The target was an XkdN-like protein with this sequence: MSNIIDKLMEKDLDTLKEASKKDLEITRLSEVFNEPFTVTVKEISYKRIADLRMLATEDGIADESQFLQFVVTDGIVSPDFGAKELLQKFQVPSKQALFTKLFKAGELELIAREVLALSGYGDKAIKKAINEVKN

The binder was a nanobody (VHH) that started as: EVQLVESGGGVVQPGGSLRLSCAASGFTVSSFSMYWYRQAAGIERELIASISSRGSIKYVDSVKGRFTISRDNSENTMYLQMNSLRAEDTGLYYCAALNTDPEQYAEYWGQGTLVTVSS

Predicted starting complex, target first:
């Protein structure tokens, strides 16, 4: 596998670490608007995930619902749900509060799961090498 | 309007101490969860200490035993006592506050105060 080292020498670290992004359609809202309602999510860094887990833990007890809410908040990068007109219309202080009014609880959970999958927490991130059976 | 103003940063020798302050206005410090973050040059901000609205305190391993977070309700101020400072503690230190009410969720940030640990 000396070829892998050569490939690493050819790539900029920024290219290797570029954050993954993905568009998610919220089908309920697509029906309301009669056109696709799409949000863009990105992966969250290892360090940030650790910080969010720490924030969502009280006296050694993890609050999974709060963790997922933090993940959605950090993960959604577009559209701009922080636009002043939207916040004023919905009478909320932030995009974070807007998400709880705009999305159903299950939609928030599904969005969080997609962000975590982009961040490498999906079952398909790593697989065993096929060659291990050679004797 | 919610505001957070940090102070107390400066230059200190390794092994020294500093106390950072985060003065709050527009809310009562005991009603929100509050945090200290730091950011070294070229590195992502990292959470280093938190105190929840219920008073639960947490630290990351790299500062545990050296730093102490606290609140003073009479002065509406959060503090970070930093002892046994090291060169790797150099950075811009931010306080933050979070309203965890789902209908009022908002995260507020100060502008930061610089800590330099150098010989």

The site was largely helical. It offered the hydrophobic side chains of Met54, Leu55 and Phe70, the polar Gln66, Gln69 and Gln96, and charged residues including Lys47 and Asp51. Target loops added the acidic pair Glu58 and Asp59, along with Pro93 and Ser94. The starting nanobody met the acidic pair with CDR2, Leu55 with CDR1, and the region around Phe70 and Gln96 with CDR3, while its framework lay along the target from Ser45 to Leu55.

Residues are numbered sequentially along each chain, not by an antibody scheme. All structures and outcomes came from computed predictions of the interface, not from measurements. Each round made one mutation in the template, meaning the best design up to that point, and was judged against it.

Round 1 made P102N in CDR3, which was predicted to diminish binding. The binder's Pro102 had formed a backbone hydrogen bond to the target's Thr100. With asparagine there, the complex could not be modelled reliably, so there were no new contacts to interpret. Proline restricts the backbone, and it may have held the loop in a shape suited to the site. The template kept it.

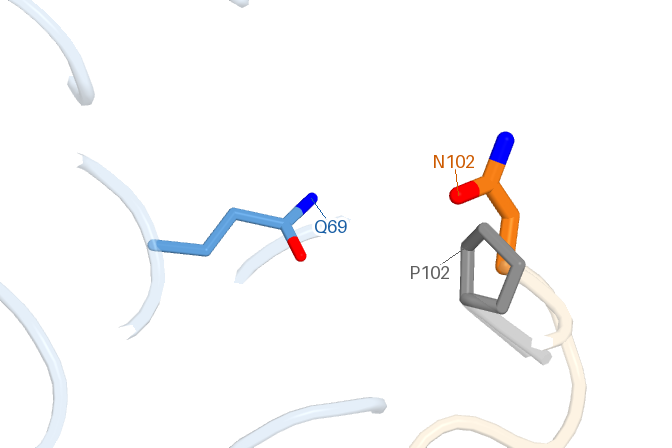
P102N is shown near the target's Gln69, with the old side chain in gray, the new one in orange and the target residue in blue. Here and below, any dashes link polar atoms that lie close in one sampled model; the text counts only contacts that most of the models share.

In round 2, Y105W in CDR3 ranked about the same as the template. Tyr105 had hydrogen-bonded to the target's Gln69 and rested against Gln69 and Gln96. Tryptophan lost that bond but kept a backbone bond to Ser94, spread onto Phe70, Thr73 and Ala97, and added a bond between its backbone and that of Ala97. Touching more of the target brought no clear advantage, and the mutation was set aside.

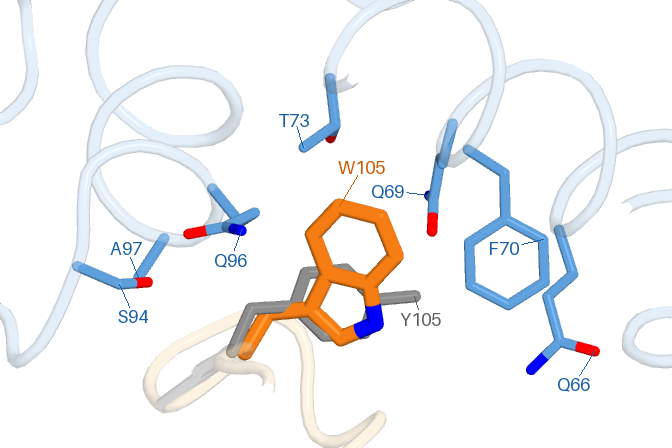
Y105W is shown among the target's Gln69, Phe70, Thr73, Ser94, Gln96 and Ala97.

Round 3 introduced S33K in CDR1, and the calculation favored it. Serine had made no consistent contact, whereas the longer lysine donated a hydrogen bond to the backbone of the target's Leu55. In CDR2, Ser52 also settled against the target's Glu58, and Arg54 gained a salt bridge to Asp59. Reach and a positive charge plausibly suited a position facing a backbone carbonyl near an acidic loop. This variant became the template.

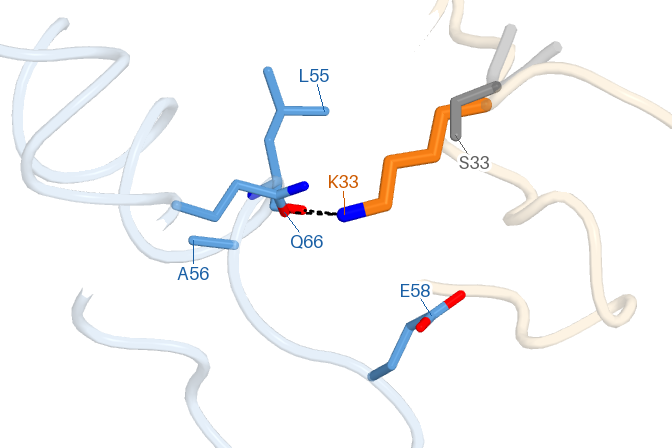
S33K is shown with the target's Leu55, Ala56, Glu58 and Gln66.

Y59K, in CDR2, was predicted to be harmless in round 4. Tyrosine and lysine both only grazed the target's Met54. Elsewhere, the target's Glu58 traded a salt bridge with the binder's Arg54 for one with Lys33, which may have been an even exchange. The template was unchanged.

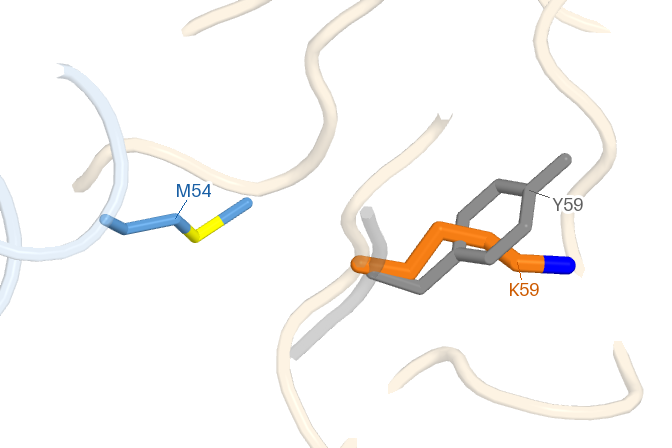
Y59K is shown beside the target's Met54.

Round 5 tried Y59L at the same position, and it ranked worse. The tyrosine had hardly met the target's Met54, and the leucine variant gave no dependable model of the complex, so the contacts did not explain the result. Since lysine had been tolerated, an aromatic ring was evidently not essential. Perhaps the position preferred a side chain with a polar tip. Tyr59 stayed.

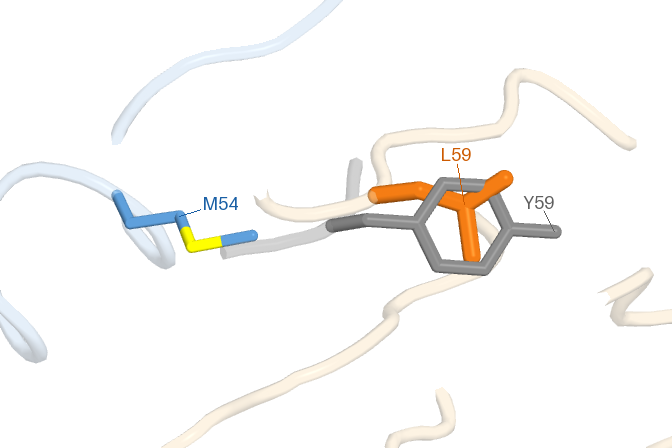
Y59L is shown beside the target's Met54.

In round 6, the CDR2 mutation S52N left predicted binding essentially unchanged. Asparagine preserved serine's hydrogen bond to the target's Glu58 but not its close packing. The binder's Lys33 gained contacts with Leu55 and Glu58, while Ser56 lost a bond to the backbone of the target's Asp59. Either small polar residue seemed able to serve here, and serine was retained.

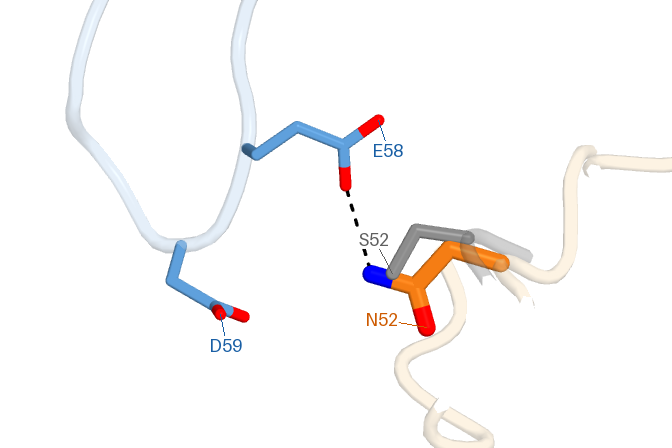
S52N is shown with the target's Glu58 and Asp59.

Round 7 made Y105M, which was predicted to boost binding. In this template, tyrosine lay against the target's Gln69, Gln96 and Ala97. Methionine lay against Gln69, Phe70 and Gln96, kept the backbone bond to Ser94, and added a backbone-to-backbone bond with Ala97. Tryptophan had also reached Phe70 and bonded to Ala97 without benefit, so those contacts alone were unlikely to be the explanation. A slender, flexible hydrophobic chain may simply have fitted more comfortably than a rigid ring. Met105 was carried forward.

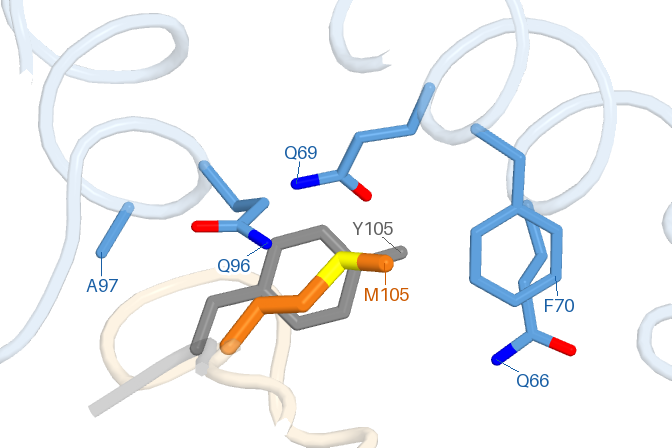
Y105M is shown among the target's Gln66, Gln69, Phe70, Gln96 and Ala97.

The calculation was indifferent to E103D, made in CDR3 in round 8. Glutamate had brushed the target's Ala97 and Thr100, and the shorter aspartate brushed Val92, Pro93 and Ala97. The charge was conserved and neither side chain was firmly engaged, which probably left little to gain or lose. The template kept Glu103.

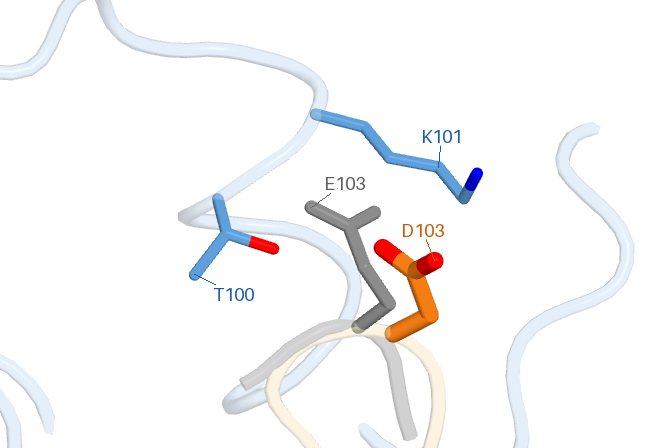
E103D is shown near the target's Thr100 and Lys101.

Round 9 brought Y35L in CDR1, and the variant ranked better. Both residues pressed against the target's Leu55. Elsewhere, the backbone of the binder's Pro102 gained a hydrogen bond to Gln69, while two framework contacts disappeared: the bond from Tyr37 to the target's Arg48 and the packing of Val60 against Met54. A compact aliphatic side chain may have matched Leu55 better and let the nanobody sit a little differently, though the contacts did not settle the cause. Leu35 joined Lys33 and Met105 in the template.

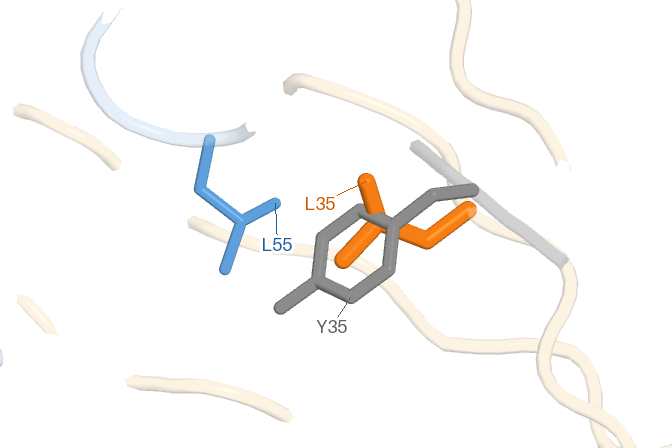
Y35L is shown next to the target's Leu55.

In round 10, M105F was disfavored by the calculation. Phenylalanine touched the same target residues as methionine, namely Gln69, Phe70 and Gln96, and kept the backbone bond to Ser94. The differences lay elsewhere. The binder's Pro102 lost its bond to Gln69 and Ser52 its packing against Glu58, although Lys33 gained a salt bridge to Glu58. This again suggested that a ring could occupy the space but was harder to accommodate than methionine, which remained.

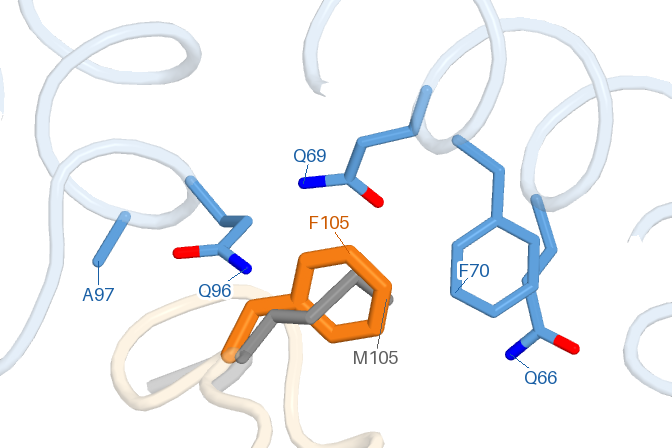
M105F is shown among the target's Gln66, Gln69, Phe70, Gln96 and Ala97.

Round 11 repeated E103D on the newer template, with no appreciable change in rank. This time the aspartate formed a hydrogen bond to the target's Thr100, which glutamate had only skimmed. The binder's Pro102 also bonded to that threonine, Arg54 paired with Asp59, and Val60 regained its contact with Met54. A longer list of contacts did not amount to a better prediction, and the mutation was not adopted.

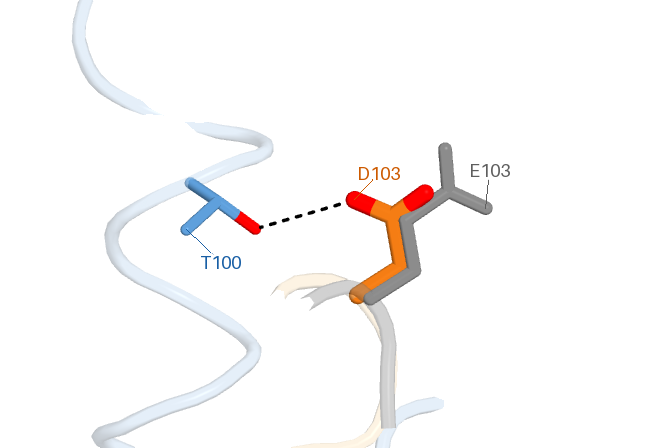
E103D is shown with the target's Thr100.

L98W, made in CDR3 in round 12, was predicted to be very harmful. Leu98 had nestled against the target's Phe70, and tryptophan touched both Phe70 and Leu55. The backbone bond from the binder's Pro102 moved from Gln69 to the target's Thr100, and Ser52 no longer lay against Glu58, which gained a salt bridge to Lys33. The bulky indole may have crowded the hydrophobic middle of the interface, though these modest contact changes did not account for so large a drop. Leu98 was kept.

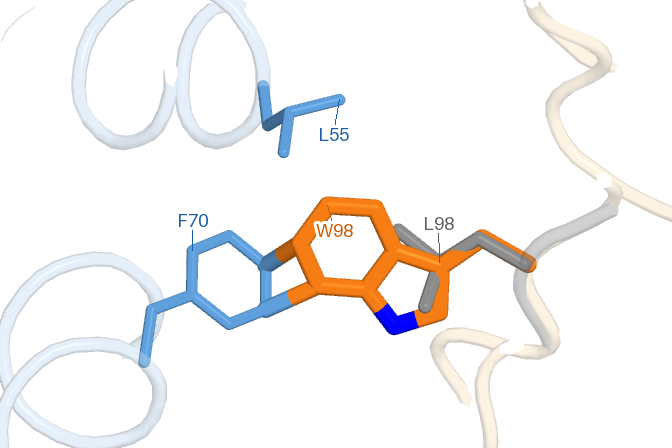
L98W is shown with the target's Leu55 and Phe70.

Round 13 made S56N in CDR2, which ranked about level with the template. Serine had hydrogen-bonded to the target's Asp59, and asparagine reached both Glu58 and Asp59. The binder's Lys33 and Arg54 gained salt bridges to that pair and Tyr37 recovered its bond to Arg48, while Ser52 lost some packing. Exposed polar groups give up bonds to water when they pair, which may be why the additions counted for little. Ser56 stayed.

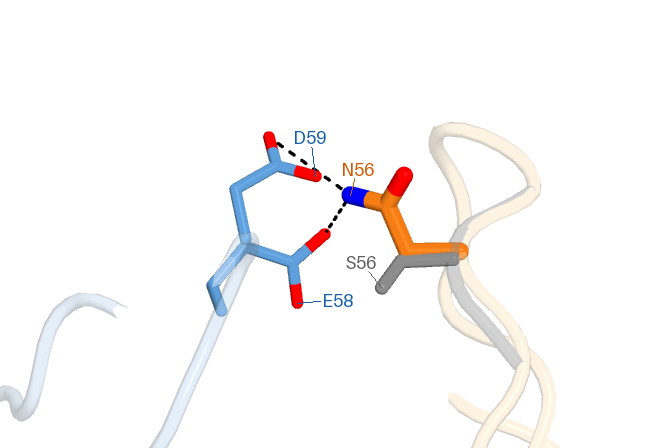
S56N is shown with the target's Glu58 and Asp59.

In round 14, S50D in CDR2 was predicted to be neither helpful nor harmful. Serine had made only glancing contact with the target's Met54, and aspartate did the same with Met54 and Leu55. The binder's Lys58 gained hydrogen bonds to the target backbone at Met54 and Thr57, and Val60 closed onto Met54. Position 50 itself remained loosely engaged, and the template did not change.

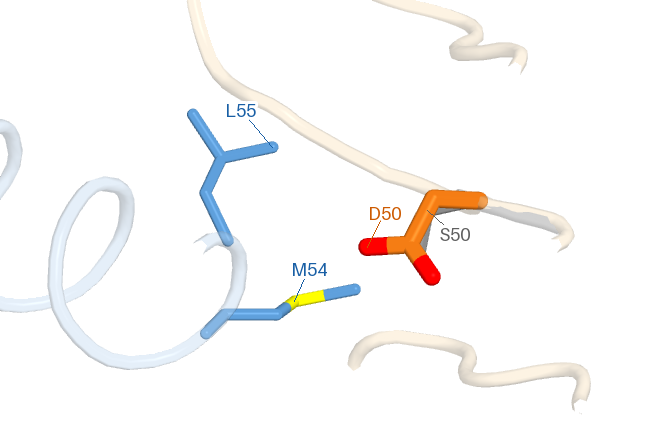
S50D is shown near the target's Met54 and Leu55.

Round 15 placed the opposite charge there with S50R, and the ranking again held steady. Unlike serine, arginine was long enough to hydrogen-bond to the target backbone at Met54 and Thr57, but the binder's Ser52 lost its packing against Glu58. With neutral, acidic and basic residues ranking alike, the position appeared permissive. Ser50 was retained.

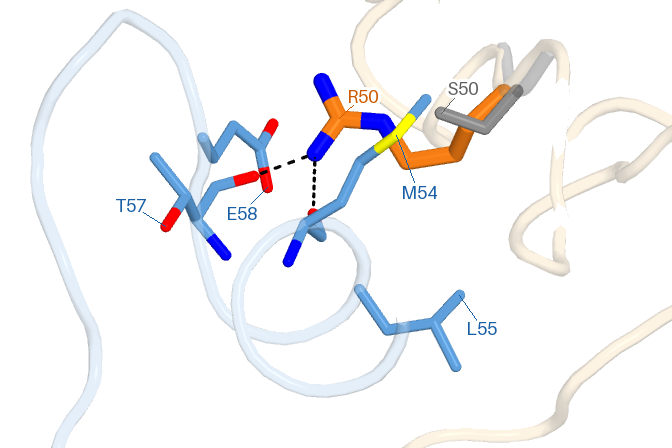
S50R is shown with the target's Met54, Leu55, Thr57 and Glu58.

In round 16, T100K in the binder's CDR3 had little predicted effect. The threonine had scarcely reached the target's Gln66. Lysine hydrogen-bonded to Gln66 and the Leu55 backbone and formed a salt bridge with Glu58. The binder's Lys33 also gained contacts with Thr57 and Glu58, but Ser52 let go of Glu58 and Pro102 lost its bond to Gln69. The new interactions may have merely replaced existing ones, and the mutation was left out.

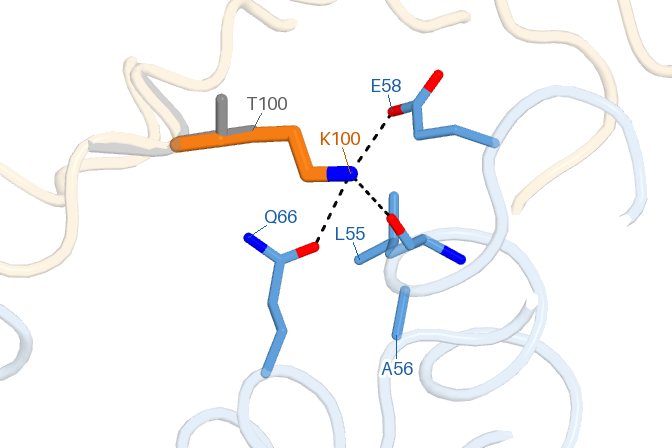
T100K is shown with the target's Leu55, Ala56, Glu58 and Gln66.

Round 17 tried T100Q, which the calculation neither favored nor disfavored. Glutamine turned threonine's faint contact with the target's Gln66 into a hydrogen bond, while the binder's Pro102 again lost its bond to Gln69. The two changes may have offset each other, and the template kept its threonine.

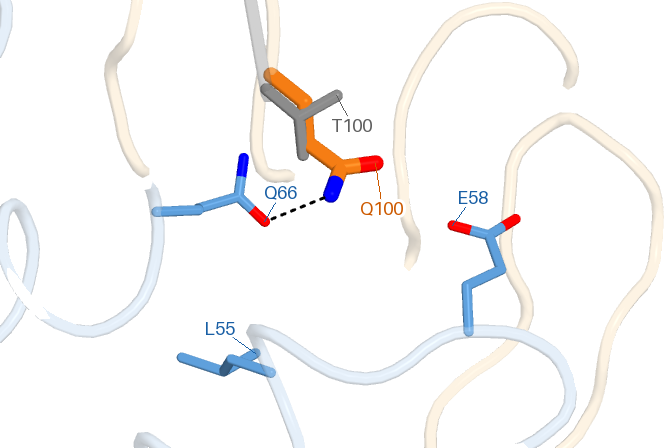
T100Q is shown with the target's Leu55, Glu58 and Gln66.

The best design in the series was the template from round 9, carrying S33K, Y35L and Y105M. It ranked far better than the start, and its interface was predicted with moderate confidence.

Its sequence was: EVQLVESGGGVVQPGGSLRLSCAASGFTVSSFKMLWYRQAAGIERELIASISSRGSIKYVDSVKGRFTISRDNSENTMYLQMNSLRAEDTGLYYCAALNTDPEQMAEYWGQGTLVTVSS

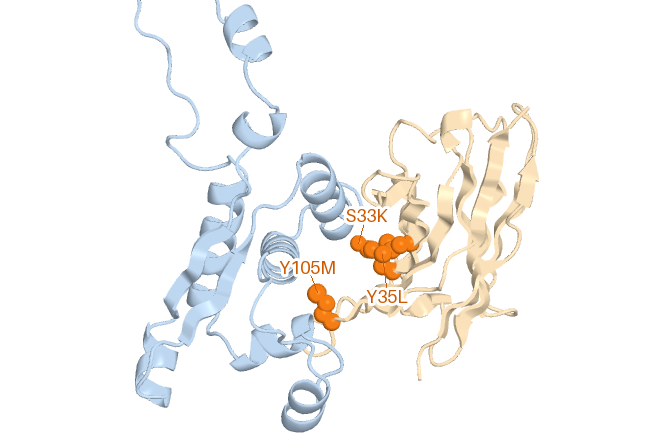
The whole final complex is shown with the target in pale blue, the binder in pale orange and the side chains changed by S33K, Y35L and Y105M as orange spheres.

Against this target, the predictions favored medium-sized, nonaromatic hydrophobic side chains at the heart of the interface: the binder's Leu35 on the target's Leu55, Leu98 on Phe70, and Met105 among Gln69, Phe70 and Gln96. They also favored a long, positive hydrogen-bond donor at binder position 33, within reach of the Leu55 backbone, and proline over asparagine at position 102.

The target's acidic loop was met by the binder's Arg54 and by small polar residues at positions 52 and 56, where serine and asparagine ranked alike. In the framework, Glu44 bonded to the target's Ser45, Glu46 paired with Lys47, and Leu47 covered Asp51, Met54 and Leu55. The binder's Lys58 and Ala106 rested on Met54 and Pro93, respectively. These five residues and Arg54 were never varied, so their importance was suggested only by their modelled contacts.

The predictions argued against aromatic bulk at binder positions 35, 98 and 105, above all tryptophan at 98, and against leucine at 59. Extra polar contacts from positions 50, 56, 100 and 103 were tolerated but brought no predicted gain, so the fit of a side chain appeared to matter more than how much of the target it touched.